The target was an RNA polymerase III subunit Rpc25 domain-containing protein from Polyporales: MVVFRPFPSEVILARVKSSDEDGIRLSVGFFDDIYVPLVYLPEPTAFDSKERAHFWLPGSEATSAHELLDSPLTDRMYIDAGDVVRVRVESDEFHDDEPGPPKAHEGVQQVRENRRPPYTITCSMAEQGLGPTSWWQNAGVETVEEG

The starting design was a 77-residue minibinder: SNHNPRAAFAFFLAVARELASRFKAAKEAGNPEAMKETLKDMRRFLRLLESLRFPEVYIKNLERIIRRYEEELEAAQ

The site combined an acidic patch (target D48, E51, D80 and D83) with packing surfaces along L73 to Y78 and S134 to A139. Binder helix 3 presented basic side chains to the acids and lay against target L73, T74 and M77. Helix 1 reached target T74, D75, M77 and W136, while the loop before helix 3 rested near target N138.

All structures and binding changes described here were computational predictions rather than experimental observations. Each variant was built on and compared with the baseline, the best design up to that point.

## Variant 1: N61Q

N61Q, in helix 3, was predicted to be neutral and was not kept. The asparagine hydrogen-bonded to the backbone of target L73 and R76. Glutamine preserved those bonds and added packing against target Y78, so the longer amide appeared to fit without offering a net advantage.

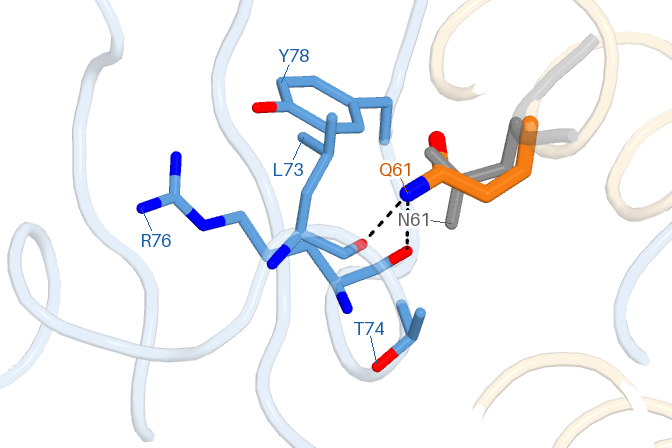
N61Q near target L73, T74, R76 and Y78, with the old side chain gray, the new one orange and target residues blue. Each close-up shows one of several predicted models, with close polar atoms joined by dashes; a bond that most other predictions lack is treated as absent in the text.

## Variant 2: F54E

The loop mutation F54E left the modelled interaction about as strong as before, and the baseline stood. Phenylalanine had rested on target A139, whereas glutamate found no lasting partner, and binder P55 lost its contact with target N138. This packing seemed to contribute little.

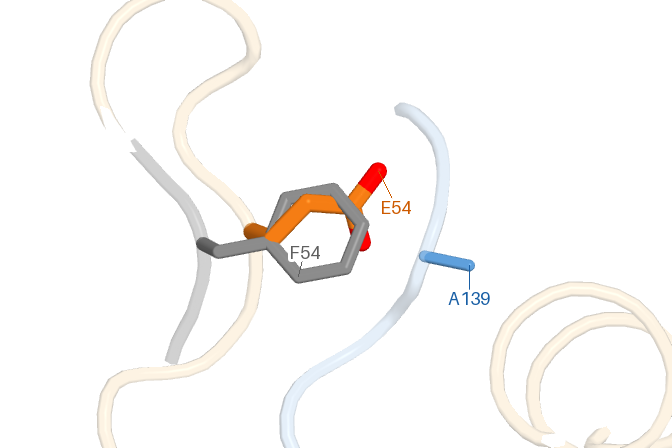
F54E beside target A139.

## Variant 3: A8L

The calculation was indifferent to A8L in helix 1, so alanine was retained. It only grazed target Q137, while leucine reached target N138 and A139. The added contact brought no evident gain, perhaps because this loop offered little hydrophobic shelter.

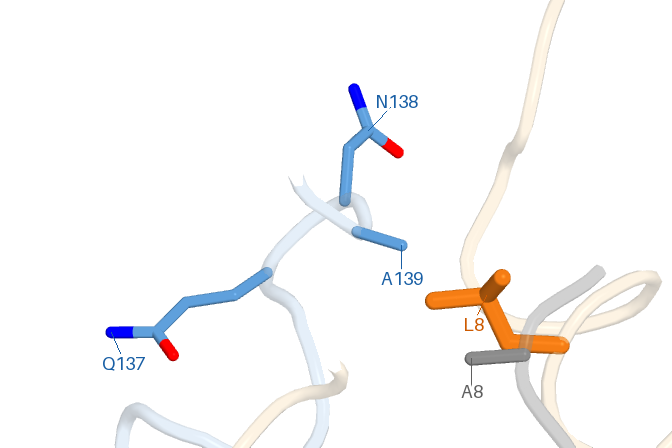
A8L with target Q137, N138 and A139.

## Variant 4: P55H

With P55H the modelled interface deteriorated, and the mutation was dropped. The loop proline had nestled against target S134, Q137 and N138. Histidine still touched S134 and hydrogen-bonded to Q137, but the binder shifted. Although its R68 gained packing on target K50, its V57 parted from target M77 and W135, and its L13 from target D75. A new hydrogen bond apparently could not repay the disturbed fit.

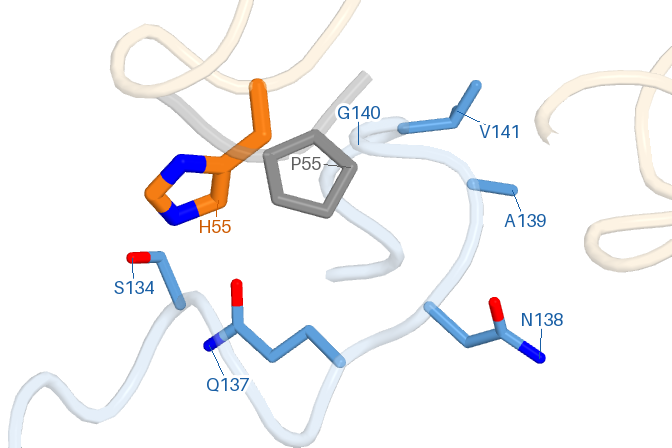
P55H with target S134 and Q137 to V141.

## Variant 5: P5A

P5A, early in helix 1, was favored by the calculation and entered the baseline. Proline had packed against target W136, while alanine merely brushed target Q137 and N138. These contacts did not explain the gain, though removing the proline ring may have let the start of the helix settle differently.

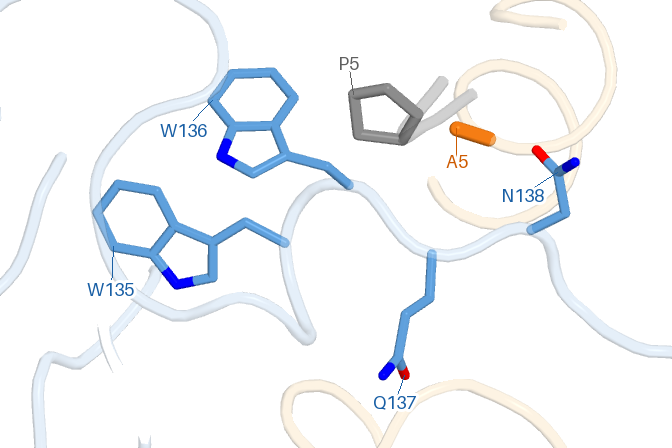
P5A near target W135, W136, Q137 and N138.

## Variant 6: R64L

R64L, in helix 3, was predicted to be highly deleterious and was discarded. Arginine had lain against target E51 and Y78 while forming salt bridges with E51 and D80. With leucine, the binder could not be placed reliably on the target. A shorter, nonpolar side chain was presumably a poor match for these carboxylates.

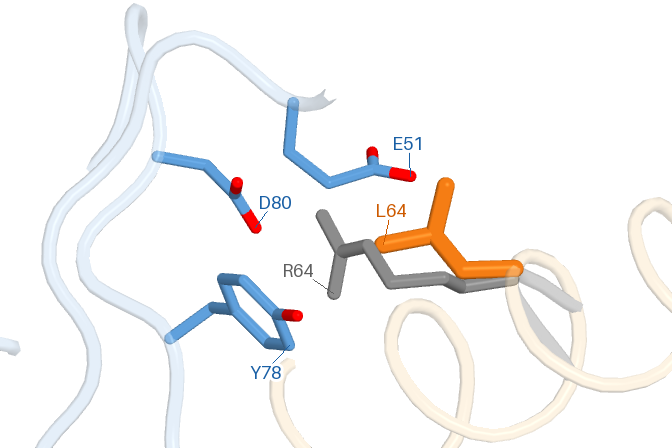
R64L laid onto the earlier design's pose, with target E51, Y78 and D80.

## Variant 7: I65L

The modelled interaction got weaker with I65L in helix 3, so isoleucine stayed. It had contacted both L73 and T74 of the target, but leucine held only L73. Because the side chains are isomers, the loss suggested that the position of the branch mattered as well as hydrophobic bulk.

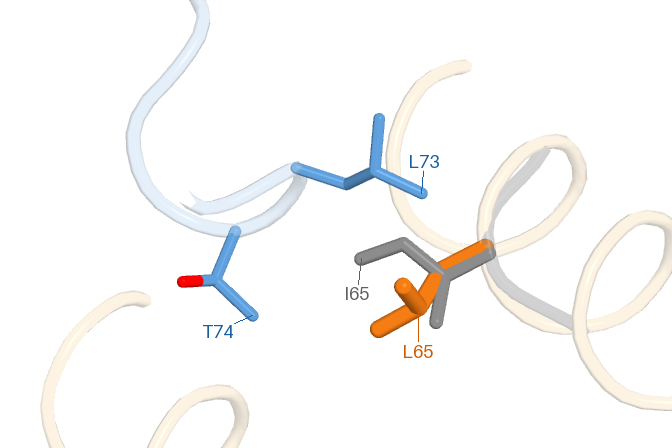
I65L beside target L73 and T74.

## Variant 8: E56H

E56H, at the start of helix 3, made no appreciable difference to the prediction and was not adopted. Glutamate had skimmed target S134 and Q137, and histidine settled more closely against S134. Neither that contact nor the original negative charge appeared important.

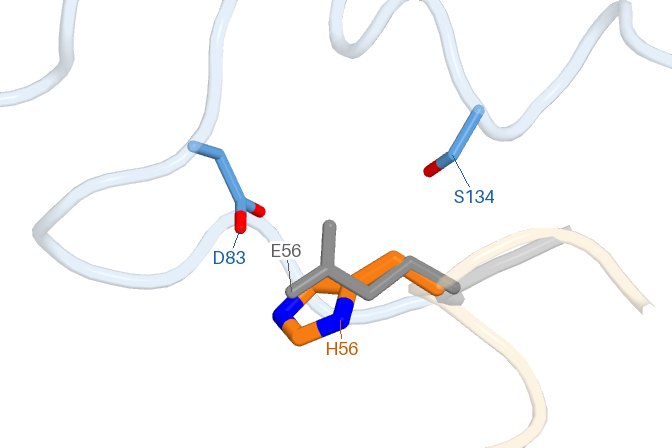
E56H near target D83 and S134.

## Variant 9: F9R

With F9R in helix 1 the modelled interface improved greatly, and the mutation joined P5A in the baseline. Phenylalanine had packed against target M77. Arginine kept that contact, reached target P58 and hydrogen-bonded to the backbone of target D75. Elsewhere, the backbone of binder V57 gained a hydrogen bond to target S134, while binder E71 lost its salt bridge to target K50. Arginine probably suited the position because its aliphatic stem could cover nonpolar surface while its tip donated a hydrogen bond, which a phenyl ring cannot do.

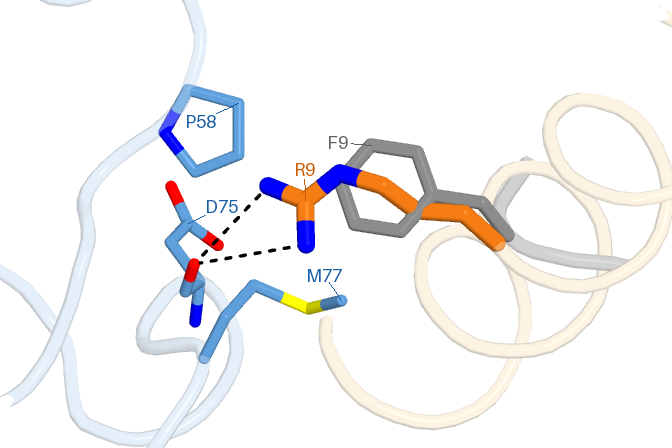
F9R with target P58, D75 and M77.

## Variant 10: S1D

S1D, at the binder's amino terminus, was predicted to be neutral and was left out. Serine had no persistent target contact, and aspartate made only a glancing one with target W136. Binder N61 also gained packing against target Y78, without evident benefit.

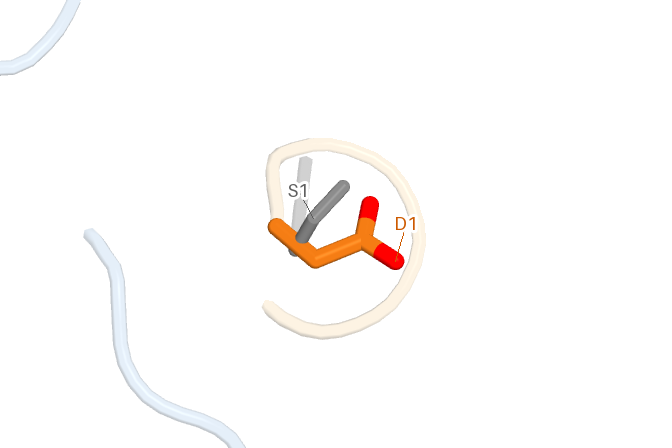
S1D, with no target residue close enough to be drawn.

## Variant 11: N4L

The calculation neither favored nor disfavored N4L in helix 1, and the baseline was unchanged. Asparagine and leucine both leaned on target N138, suggesting that this contact did not depend on side-chain polarity.

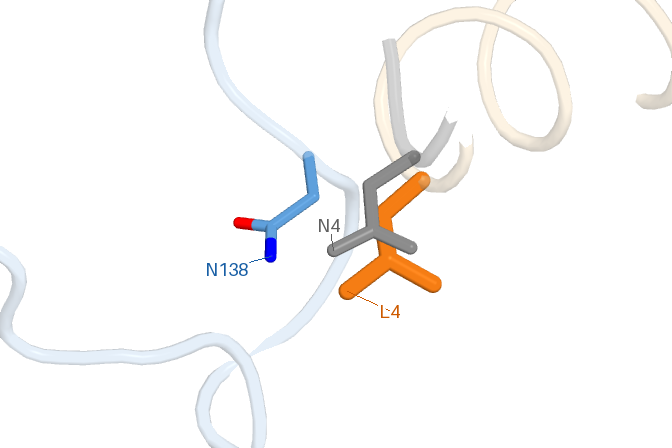
N4L beside target N138.

## Variant 12: R64Q

R64Q was strongly disfavored by the calculation and was rejected. Replacing the arginine that bridged target E51 and D80 and lay against Y78 again left no dependable binding geometry. Since polar glutamine served no more as a substitute than leucine had, the position probably required arginine's positive charge, its reach, or both.

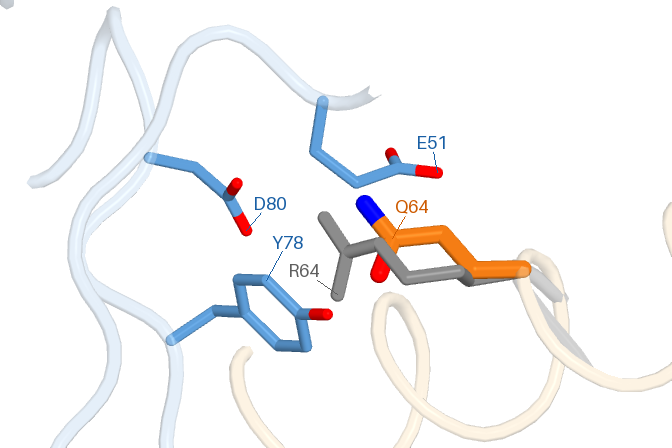
R64Q laid onto the earlier design's pose, with target E51, Y78 and D80.

## Variant 13: I65A

I65A made the modelled interaction much weaker and was not kept. Alanine scarcely reached target L73 and T74, which isoleucine had covered. Helix 1 also suffered: binder N4 and A5 lost their packing on target N138 and W136, respectively, and R9 lost its bond to the target D75 backbone. New contacts from binder N61 to target T74 and from binder E71 to target K50 did not compensate. The bulk of I65 seemed to help seat the whole binder.

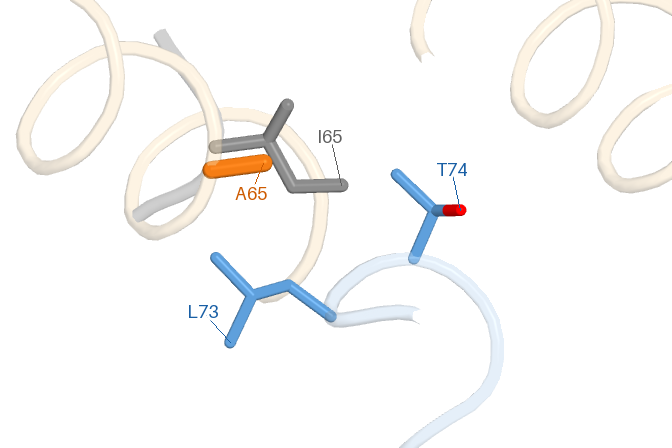
I65A beside target L73 and T74.

## Variant 14: Y58A

The modelled interface deteriorated sharply with Y58A in helix 3, so tyrosine was retained. Its ring had packed against target M77, whereas alanine made no stable contact. Target S134 also lost its packing with binder P55 and its hydrogen bond to the V57 backbone, although binder E71 regained target K50. Tyrosine may have both covered the methionine and braced the neighboring loop.

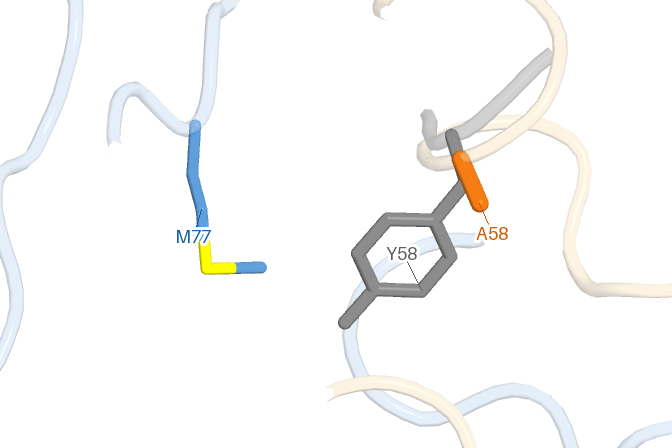
Y58A beside target M77.

## Variant 15: K60E

K60E, in helix 3, was predicted to be deleterious and was set aside. Lysine had formed a salt bridge with target D83, while glutamate put a negative charge near both D80 and D83. Exchanging attraction for repulsion likely outweighed the restored salt bridge between binder E71 and target K50.

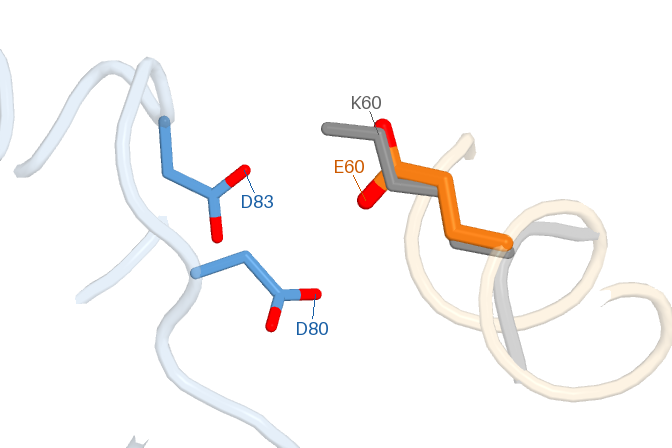
K60E near target D80 and D83.

## Variant 16: L52N

Predicted binding was essentially unchanged by L52N in helix 2, and leucine stayed. The backbone hydrogen bonds from binder L52 and R53 to target G140 disappeared, leaving asparagine in faint contact with G140, while binder F54 gained packing on target V141. This edge of the interface seemed to tolerate rearrangement.

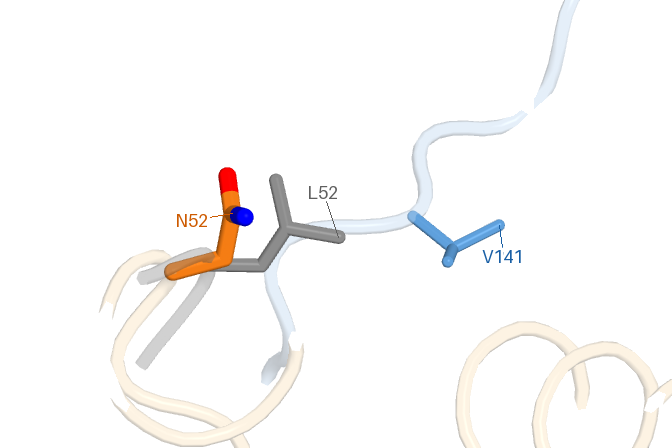
L52N near target V141.

## Variant 17: N61D

The calculation heavily disfavored N61D, which was not carried forward. Asparagine had hydrogen-bonded to the backbone of target L73 and R76, but with aspartate no trustworthy arrangement of the complex emerged. Unlike asparagine and the tolerated glutamine, aspartate lacks a side-chain hydrogen-bond donor, and its charge would probably be unwelcome beside backbone carbonyls.

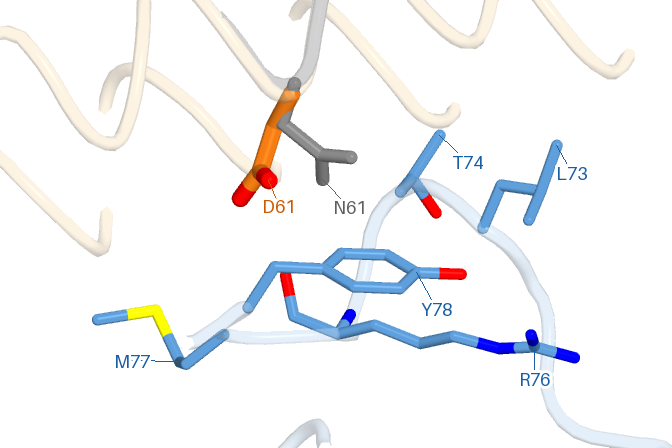
N61D laid onto the earlier design's pose, with target L73, T74, R76, M77 and Y78.

## The resulting design

The best design was P5A+F9R, predicted to bind far better than the starting design: SNHNARAARAFFLAVARELASRFKAAKEAGNPEAMKETLKDMRRFLRLLESLRFPEVYIKNLERIIRRYEEELEAAQ

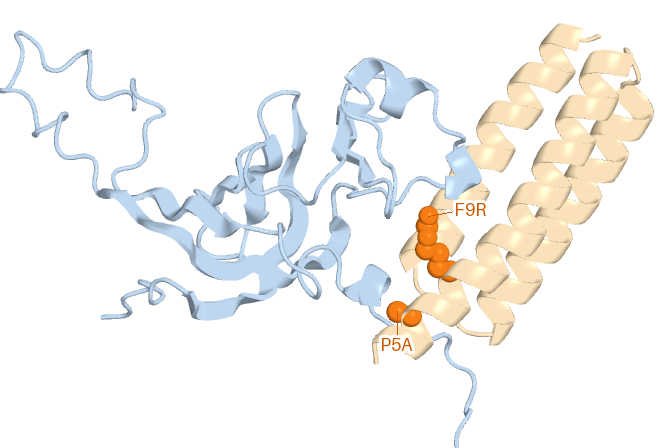
The whole final complex, with the target pale blue, the binder pale orange and the side chains that differ from the start as orange spheres.

The predictions favored an interface carried mainly by binder helix 3. Long, basic side chains suited the target's acids, with R64 at E51 and D80, and K60 at D83. Position 61 called for a neutral amide able to bond to the target backbone. Close packing completed the fit, with branched I65 on target L73 and T74, aromatic Y58 on target M77, and compact P55 in the preceding loop. On helix 1, alanine was preferred to proline at position 5, and position 9 favored arginine, which combined packing with a bond to the target D75 backbone.

Binder positions 1, 4, 8, 52, 54 and 56 tolerated the mutations tried, and added contact there brought no predicted benefit. The calculations argued against removing the charge at 64 or reversing it at 60, placing an acid at 61, shrinking 58 or 65, changing the branching at 65, and replacing P55 with the bulkier histidine.